Target, cytochrome c oxidase assembly factor 6 from Saccharomycetales (possibly one domain of it): MGLFSKEKSPEAPNRSKREKCWESRDIYFKCLDRIDVVNPLDKNVQDKISKNCSKEDAQFQKDCVASWVKYFKEKRPFDIKKEKILREAAEQQANAKIEK
Starting binder, a nanobody: QVQLQESGGGLVQPGGSLRLSCAASGTTISDKILGWYRQAPGKERELVASILFPDSTDYAESVEGRFTISRDNVKNTLYLQMNSLKPEDTAMYYCRDYNDDSWGQGTQVTVSS

This is the structural model for those sequences.
Amino acid sequence: MGLFSKEKSPEAPNRSKREKCWESRDIYFKCLDRIDVVNPLDKNVQDKISKNCSKEDAQFQKDCVASWVKYFKEKRPFDIKKEKILREAAEQQANAKIEK
Amino acid sequence: QVQLQESGGGLVQPGGSLRLSCAASGTTISDKILGWYRQAPGKERELVASILFPDSTDYAESVEGRFTISRDNVKNTLYLQMNSLKPEDTAMYYCRDYNDDSWGQGTQVTVSS
């Protein structure tokens, strides 16, 4: 093989490329949570992401094919919205139980 | 050239049903990540439903249980079955192909009371 062979990170022999992609996605999204970024495609937050989460973004893009990166980035704001709706519904149910 | 063409929109009464179609040409959709988005006037475009693999689908909370995304690989067409329609479902609906970074032109759905 050529002089520019890539060194591959150690991982379990039975781990799938899907699992690696999703792990890197989760690490990147956790970084976005830490800096309070909902939509990673918003032009107004690109500098903030670059300063705080560039390594995580790079690893995510390395571990996932481009279409999955695009999908997960576009989907993130809607997943956060869905989680918020479900959390608020659970809080309303808990509050109703306490009042009775 | 990848082209996505939506159809099946229209005017429907609340509680009614519509099936949207997205016919693809210049690409094969069987191995693609696909989605339906909608945009009401004055609102941001929102993801309604997505299909990642034949058996992996996801839905916005507001449509879950009422809408079903599917694809027909023989017809090379993505579908959105919309049941129990509400006025809040009124929007322009767009087909999305993430692999080809492509959008359809949109089809209007109007649910009038």
């Amino acid at each position: 093989m050529g002089l520019f062979s890539k060194e591959k990170s150690p991982e379990a022999p039975n781990r799938s490329k899907r699992e690696k992609c999703w792990e890197s996605r989760d690490i990147y999204f956790k970084c976005l949570d830490r800096i309070d970024v909902v939509n990673p495609l918003d032009k107004n937050v690109q500098d903030k992401i670059s300063k705080n989460c560039s390594k995580e973004d790079a690893q995510f893009q390395k571990d996932c094919v481009a279409s999955w990166v695009k999908y997960f980035k576009e989907k993130r704001p809607f997943d956060i919205k869905k989680e918020k709706i479900l959390r608020e519904a659970a809080e309303q149910q808990a509050n109703a139980k306490i009042e009775k | 050239q990848v082209q996505l063409q939506e159809s099946g929109g229209g005017l429907v009464q609340p509680g009614g049903s519509l099936r949207l179609s997205c016919a693809a040409s210049g690409t094969t959709i069987s191995d693609k990540i696909l989605g339906w988005y909608r945009q009401a006037p004055g609102k941001e475009r929102e993801l309604v439903a997505s299909i990642l693999f034949p058996d992996s689908t996801d839905y916005a909370e507001s449509v879950e249980g009422r809408f079903t995304i599917s694809r027909d690989n023989v017809k090379n067409t993505l579908y959105l079955q919309m049941n129990s329609l509400k006025p809040e479902d009124t929007a322009m609906y767009y087909c999305r192909d993430y692999n080809d970074d492509s959008w359809g032109q949109g089809t209007q759905v109007t649910v009038s009371s």

The binder sits on helical parts of the target. The middle of the site is aromatic, with Trp68, Tyr71 and Phe72, and further along come Phe78, Ile85 and Leu86. Around these lies a largely basic rim of Arg18, Lys70, Lys75, Lys81 and Lys82, broken by two acids, Glu74 and Asp79. In the starting design, the first two CDRs cover the aromatic patch, CDR3 reaches Ser67, Lys70, Tyr71 and Glu74, and the framework residues Glu46 and Glu64 form salt bridges with Lys81 and Lys82. Binder residues are numbered straight along the chain, not by an antibody scheme. Every structure and every binding effect described here is computed; none has been measured.

Trial 1 makes three swaps: Ile33→Val in CDR1, and Leu52→Ser and Tyr59→Arg in CDR2. In the starting design, Ile33 packs against the target's Ser67, Trp68 and Tyr71, Leu52 lies on Tyr71, and Tyr59 makes a hydrogen bond to Lys82 through its backbone. The trio is predicted to be very harmful, and the starting design remains the working design. The model no longer settles on a way to dock. One likely reason is that Ser52 offers Tyr71 a small polar group in place of a greasy one, though the swaps can't be separated.

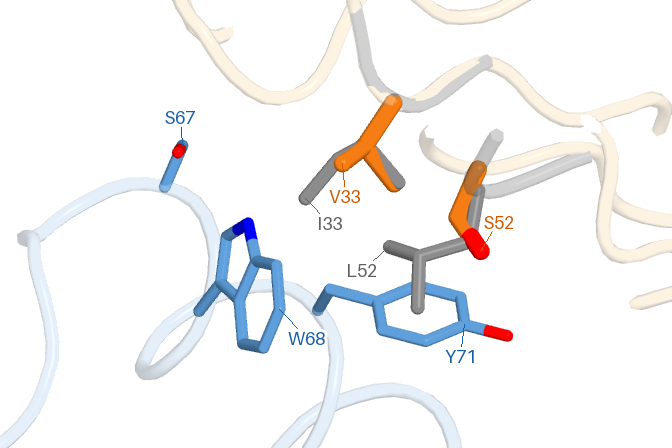
Binder swaps Ile33→Val and Leu52→Ser, laid onto the earlier design's pose, near target residues Ser67, Trp68 and Tyr71 (old side chains gray, new orange, target blue). These views use one predicted model apiece and draw its polar contacts as dashes; only those that persist from model to model count as bonds in the text.

Trial 2 combines Tyr59→Phe with two CDR3 swaps, Tyr98→Pro and Asp101→Ser. Tyr98 packs on the target's Tyr71 and Glu74, while Asp101 lies along Lys70 with the like-charged Glu74 close by. The variant scores far below the working design, which stands. No reliable interface is predicted, perhaps because proline gives up the aromatic ring that Tyr98 lays on Tyr71.

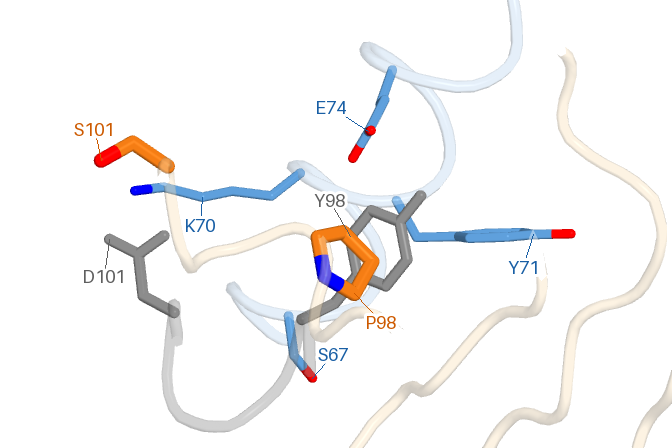
Binder swaps Tyr98→Pro and Asp101→Ser near target residues Ser67, Lys70, Tyr71 and Glu74.

Trial 3 brings Ile33→Asp, Leu52→Ala and Phe53→Met. The first two positions face the aromatic patch as before, and Phe53 packs on the target's Arg18 and Trp68. Predicted binding is greatly reduced, so nothing is carried forward. The binder loses its defined placement, and a charged Asp33 facing Trp68 and Tyr71 is a plausible contributor.

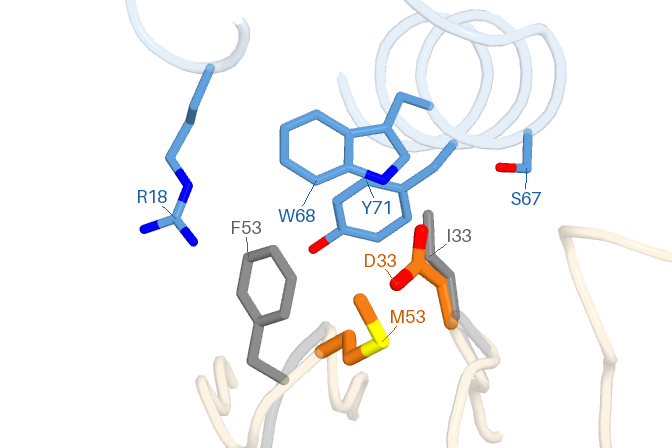
Binder swaps Ile33→Asp and Phe53→Met, laid onto the earlier design's pose, near target residues Arg18, Ser67, Trp68 and Tyr71.

Trial 4 pairs Ile33→His with two CDR2 swaps, Asp58→Ala and Tyr59→Glu. Asp58 forms salt bridges with the target's Lys75 and Lys82, but it also sits near Asp79, a like charge. The modelled interface deteriorates badly, and the working design is kept. No dependable pose emerges. Ala58 has neither a charge for the lysines nor the bulk to cover them, which may be part of the cost.

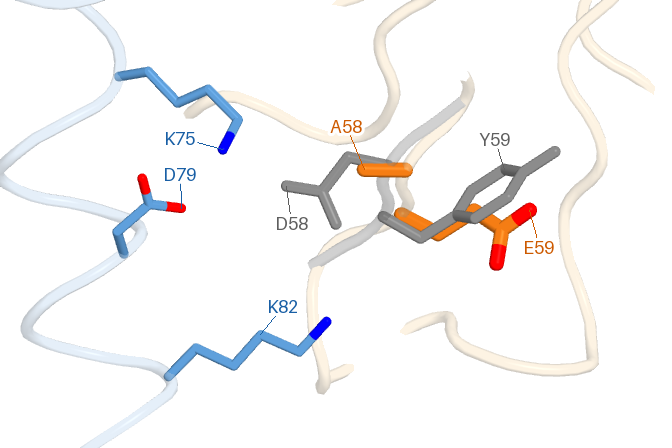
Binder swaps Asp58→Ala and Tyr59→Glu, laid onto the earlier design's pose, near target residues Lys75, Asp79 and Lys82.

Trial 5 has Ile33→Asp again, now with Asn99→Ala in CDR3. Asn99 packs on the target's Ser67 and hydrogen-bonds to it. The pair comes out far behind in the prediction and is dropped. Once more the docking is undefined. Asp33 puts a charge against aromatic rings and Ala99 cannot replace the side-chain hydrogen bond, but the trial doesn't show which matters more.

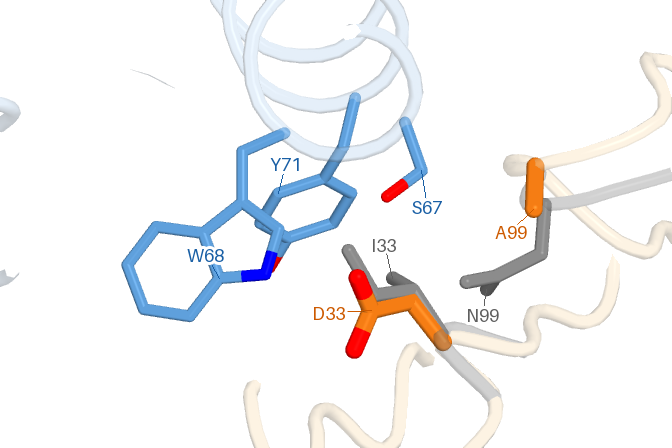
Binder swaps Ile33→Asp and Asn99→Ala, laid onto the earlier design's pose, near target residues Ser67, Trp68 and Tyr71.

Trial 6 joins Ile33→Val to Tyr98→Phe. The old Ile33 touches the target's Ser67, Trp68 and Tyr71, and the old Tyr98 touches Tyr71 and Glu74. This pair is predicted to be helpful and becomes the working design. Val33 keeps only Tyr71, but Phe98 holds both earlier contacts and adds Lys70, while the unchanged Leu52 now reaches Trp68. The gain probably comes from nonpolar side chains suiting this patch, with credit shared between the swaps.

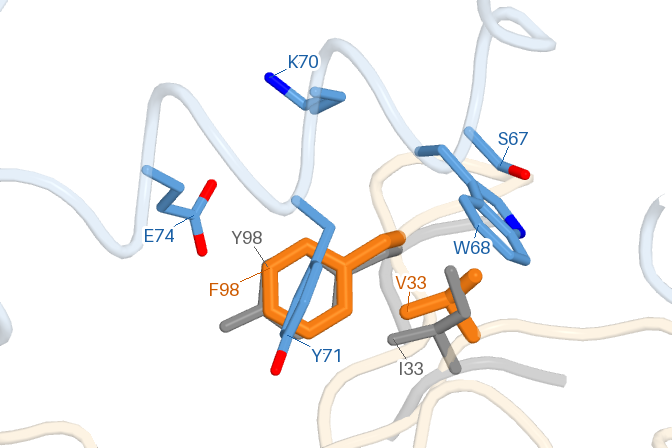
Binder swaps Ile33→Val and Tyr98→Phe near target residues Ser67, Trp68, Lys70, Tyr71 and Glu74.

Trial 7 is a single swap in CDR2, Ser50→Asp. Ser50 packs on the target's Tyr71 and hydrogen-bonds to it. The change is predicted to be severely harmful, and Ser50 stays. On paper the new residue looks good: Asp50 keeps both Tyr71 contacts and adds a salt bridge with Lys75. Elsewhere, however, Phe53 comes off Trp68, and Phe98 and Asp101 come off Lys70. The cost of burying a charge beside Tyr71 may outweigh the new ion pair.

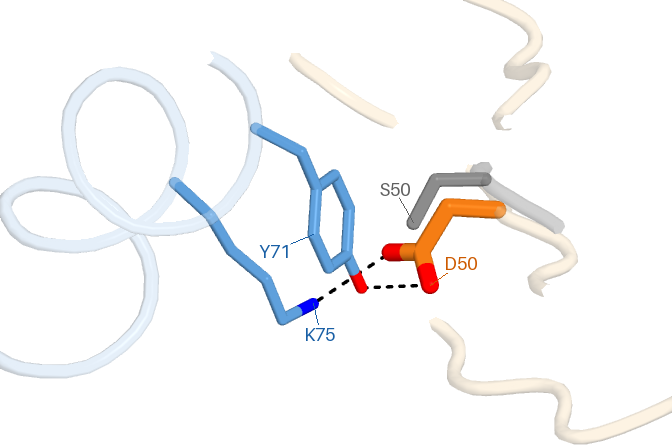
Binder swap Ser50→Asp near target residues Tyr71 and Lys75.

Trial 8 sets Leu52→Pro beside Asp101→Asn. Leu52 now packs on the target's Trp68, Tyr71 and Phe72, and Asp101 on Lys70. The variant scores plainly below the working design, which is retained. Pro52 gains a backbone hydrogen bond to Trp68 but keeps packing only on Tyr71. Asn101 stays on Lys70, and Glu61 picks up Lys82. Lost nonpolar cover at position 52 is the likelier reason.

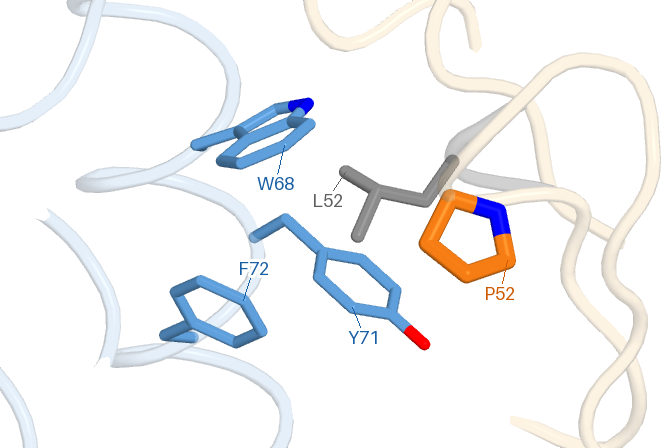
Binder swap Leu52→Pro near target residues Trp68, Tyr71 and Phe72.

Trial 9 changes Asp31→Ile and Val33→His in CDR1, and Asp58→Tyr in CDR2. Asp31 has no steady partner, Val33 packs on the target's Tyr71, and Asp58 still bridges Lys75 and Lys82. Together they come out far behind in the prediction, and none is adopted. The model can't place the variant with confidence. His33 is more polar than the valine it replaces, a possible reason, but the trial leaves Tyr58 unjudged.

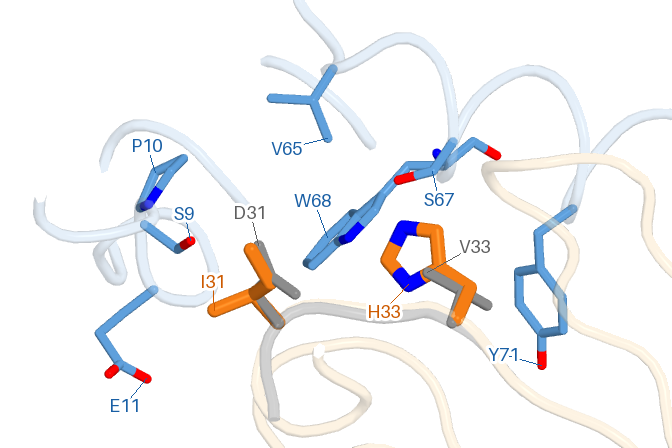
Binder swaps Val33→His and Asp31→Ile, laid onto the earlier design's pose, near target residues Ser9, Pro10, Glu11, Val65, Ser67, Trp68 and Tyr71.

Trial 10 alters two neighbours in CDR2, Leu52→His and Phe53→Pro. Leu52 covers the target's Trp68, Tyr71 and Phe72, and Phe53 lies by Arg18 and Trp68. Predicted binding is heavily reduced, and both original residues remain. No trustworthy contacts survive, perhaps because a polar histidine replaces leucine in the middle of the aromatic patch.

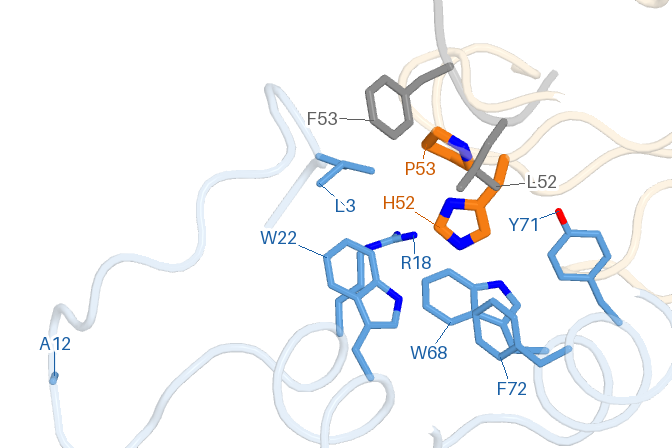
Binder swaps Leu52→His and Phe53→Pro near target residues Leu3, Ala12, Arg18, Trp22, Trp68, Tyr71 and Phe72.

Trial 11 is Asp58→Trp alone. The aspartate has its salt bridges with the target's Lys75 and Lys82, and the unfavourable neighbour Asp79. The modelled interface improves, and Trp58 enters the working design. The new side chain packs on Lys75, Phe78 and Lys82 and hydrogen-bonds to Asp79. Elsewhere, Glu46 pairs with Lys81 and Glu61 touches Leu86. A broad aromatic surface in place of a charge that Asp79 repels is a reasonable explanation.

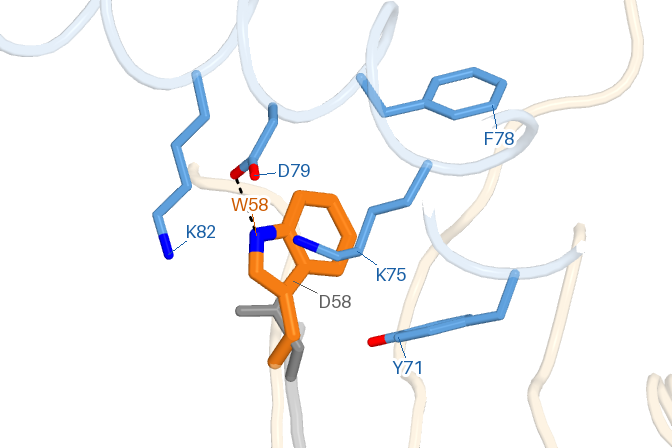
Binder swap Asp58→Trp near target residues Tyr71, Lys75, Phe78, Asp79 and Lys82.

Trial 12 takes Ser50→Asn and Trp58→Phe together. Ser50 holds the target's Tyr71, and Trp58 has the contacts just described. The double swap is predicted to be very harmful, and Ser50 and Trp58 are kept. The docking becomes uncertain. The side chain of Phe58 cannot hydrogen-bond to Asp79, which may contribute, as may the larger residue at 50.

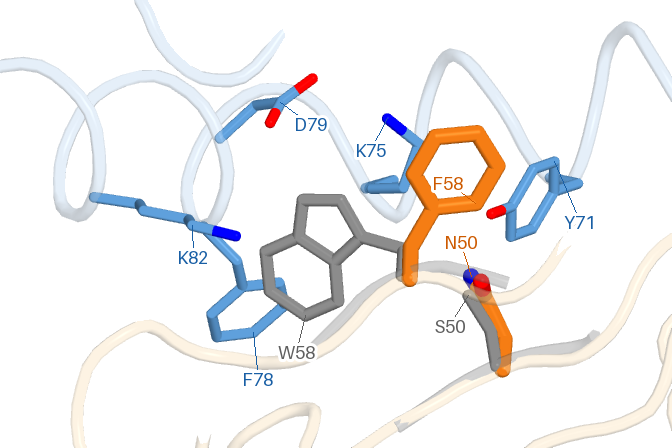
Binder swaps Trp58→Phe and Ser50→Asn, laid onto the earlier design's pose, near target residues Tyr71, Lys75, Phe78, Asp79 and Lys82.

Trial 13 brings Ser30→Ile and Lys32→Asn in CDR1 with Phe53→Ile in CDR2. Neither CDR1 residue has a steady target contact, and Phe53 by now only grazes the target's Trp68. The set scores above the working design and replaces it. Ile53 packs on both Arg18 and Trp68, while positions 30 and 32 still touch nothing steadily and Asn99 loses its hydrogen bond to Ser67. A more compact nonpolar side chain may fit better at 53, but the contribution of the other two swaps is unknown.

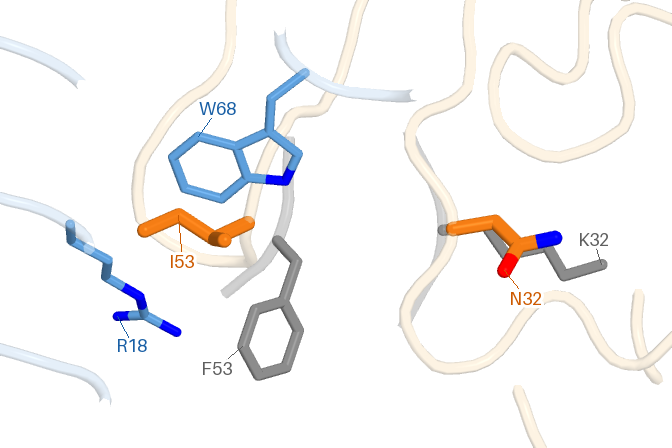
Binder swaps Phe53→Ile and Lys32→Asn near target residues Arg18 and Trp68.

Trial 14 changes three CDR2 residues: Ser50→Ile, Leu52→Tyr and Ile53→Glu. They cover the target's Tyr71 from position 50, Trp68, Tyr71 and Phe72 from 52, and Arg18 and Trp68 from 53. The variant falls far behind in the prediction, and the working design is untouched. No firm pose is found. Ile50 cannot make the side-chain hydrogen bond that Ser50 offers Tyr71, one possible cause among three.

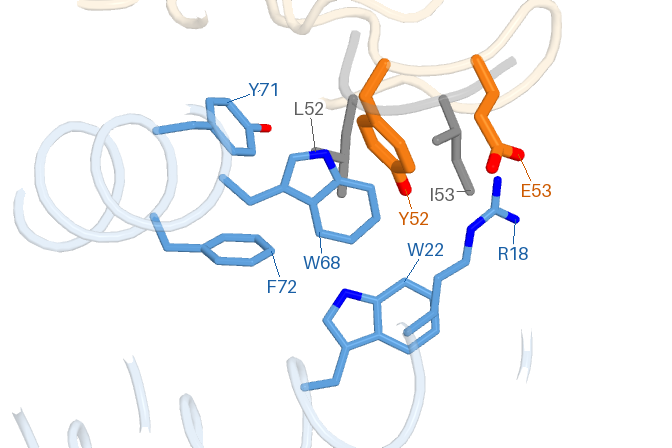
Binder swaps Leu52→Tyr and Ile53→Glu, laid onto the earlier design's pose, near target residues Arg18, Trp22, Trp68, Tyr71 and Phe72.

Trial 15 combines Ile53→Leu, Tyr59→Phe and Asp101→Glu. The old residues pack on the target's Arg18 and Trp68, hydrogen-bond to Lys82 through the backbone, and pack on Lys70, respectively. Predicted binding is essentially unchanged, so the working design is not replaced. Leu53 repeats the contacts of Ile53, Phe59 keeps the backbone bond, and Glu101 forms a salt bridge with Lys70. Each swap preserves the character of its residue, which probably explains the tie.

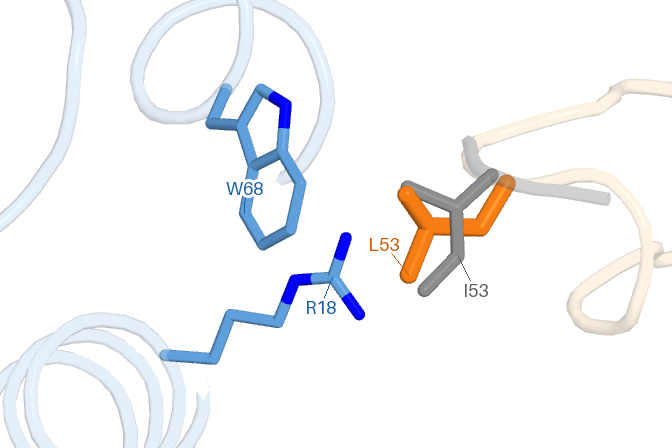
Binder swap Ile53→Leu near target residues Arg18 and Trp68.

Trial 16 returns to Ser50→Asp alone, now with Trp58 and Ile53 in place. Ser50 has the same two contacts with the target's Tyr71. Again the swap is predicted to be severely harmful, and it is rejected. Asp50 still packs on and hydrogen-bonds to Tyr71, but this time there is no salt bridge with Lys75. Glu46 comes off Phe78 and Phe98 off Lys70. A buried charge remains the simplest inference.

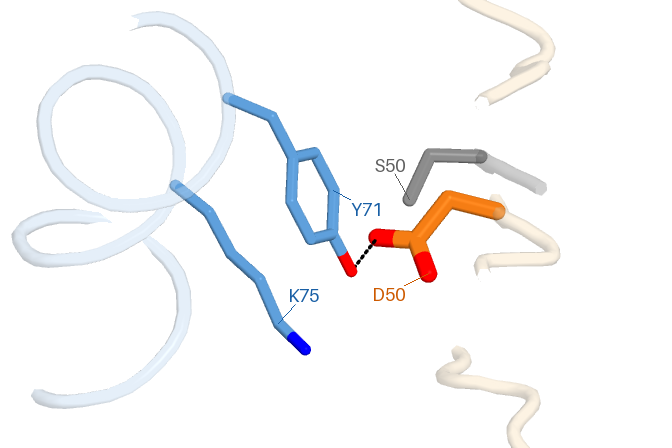
Binder swap Ser50→Asp near target residues Tyr71 and Lys75.

Trial 17 groups Leu52→Ala, Tyr59→Phe and Phe98→Leu. Leu52 spans the target's Trp68, Tyr71 and Phe72, while Phe98 packs on Lys70, Tyr71 and Glu74 and adds a backbone hydrogen bond to Lys70. The modelled interface deteriorates sharply, and all three swaps are discarded. The pose is no longer well defined. Ala52 covers less of the patch and Leu98 lacks an aromatic ring; either could matter.

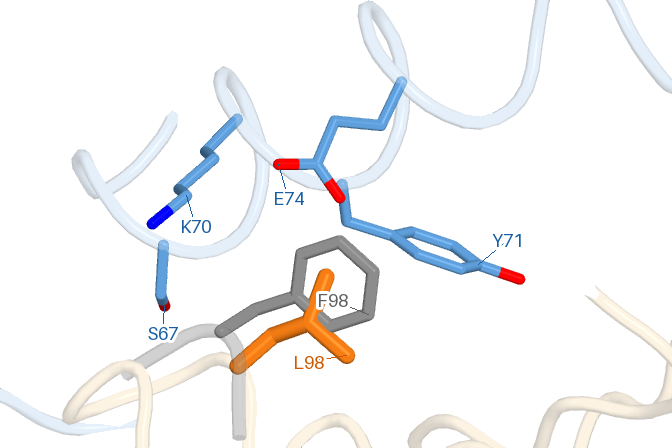
Binder swap Phe98→Leu near target residues Ser67, Lys70, Tyr71 and Glu74.

Trial 18 makes the swaps Ser50→Ile, Tyr59→His and Arg96→Ser. Ser50 bonds to the target's Tyr71, Tyr59 to Lys82 through its backbone, and Arg96 forms a salt bridge with Glu74. The trio is predicted to be very harmful, and the working design holds. No confident arrangement is left to inspect, but Ser96 has no charge with which to answer Glu74, a likely part of the loss.

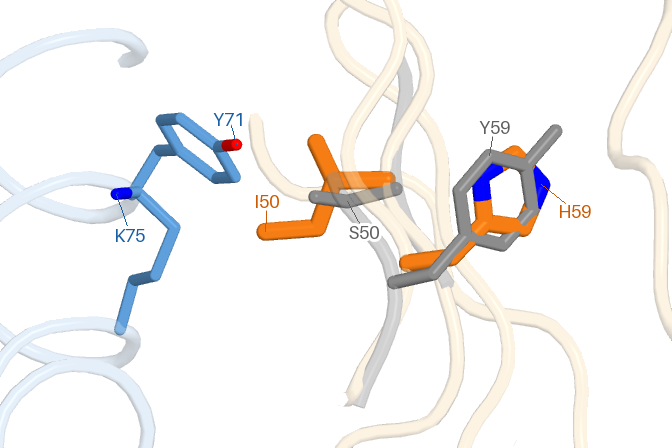
Binder swaps Ser50→Ile and Tyr59→His, laid onto the earlier design's pose, near target residues Tyr71 and Lys75.

The best design overall is therefore the one from trial 13, carrying Ile30, Asn32, Val33, Ile53, Trp58 and Phe98. It is predicted to be far better than the starting design.

Final design: QVQLQESGGGLVQPGGSLRLSCAASGTTIIDNVLGWYRQAPGKERELVASILIPDSTWYAESVEGRFTISRDNVKNTLYLQMNSLKPEDTAMYYCRDFNDDSWGQGTQVTVSS

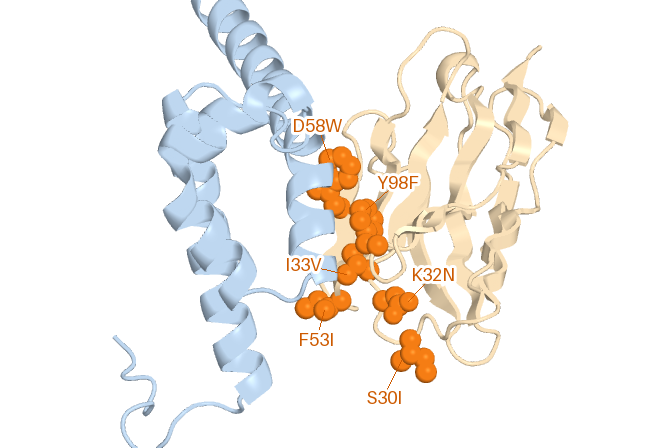
The whole final complex, target pale blue and binder pale orange, with the side chains that differ from the start as orange spheres.

For this target, the predictions favor a nonpolar core around Trp68 and Tyr71, ringed by well-placed charges. At binder position 33 they favor a small aliphatic residue, with aspartate and histidine failing in every combination tried. Position 52 favors leucine, since every replacement came out behind, though always in company. Position 53 accepts isoleucine or leucine, and position 98 suits phenylalanine.

The clearest lessons come from swaps made alone. Tryptophan at 58 is favored over aspartate, and serine at 50 over aspartate, even when the acid gains a salt bridge. Position 59 works through its backbone, so phenylalanine can be tolerated there. Arg96 opposite Glu74 and an acid at 101 near Lys70 look worth keeping, though neither was tested alone. Tyr37, Glu46, Leu47 and Glu64 also carry modelled contacts but were never varied. What to avoid is charge facing the aromatic patch, and judging a swap by one new contact without checking what its neighbours lose.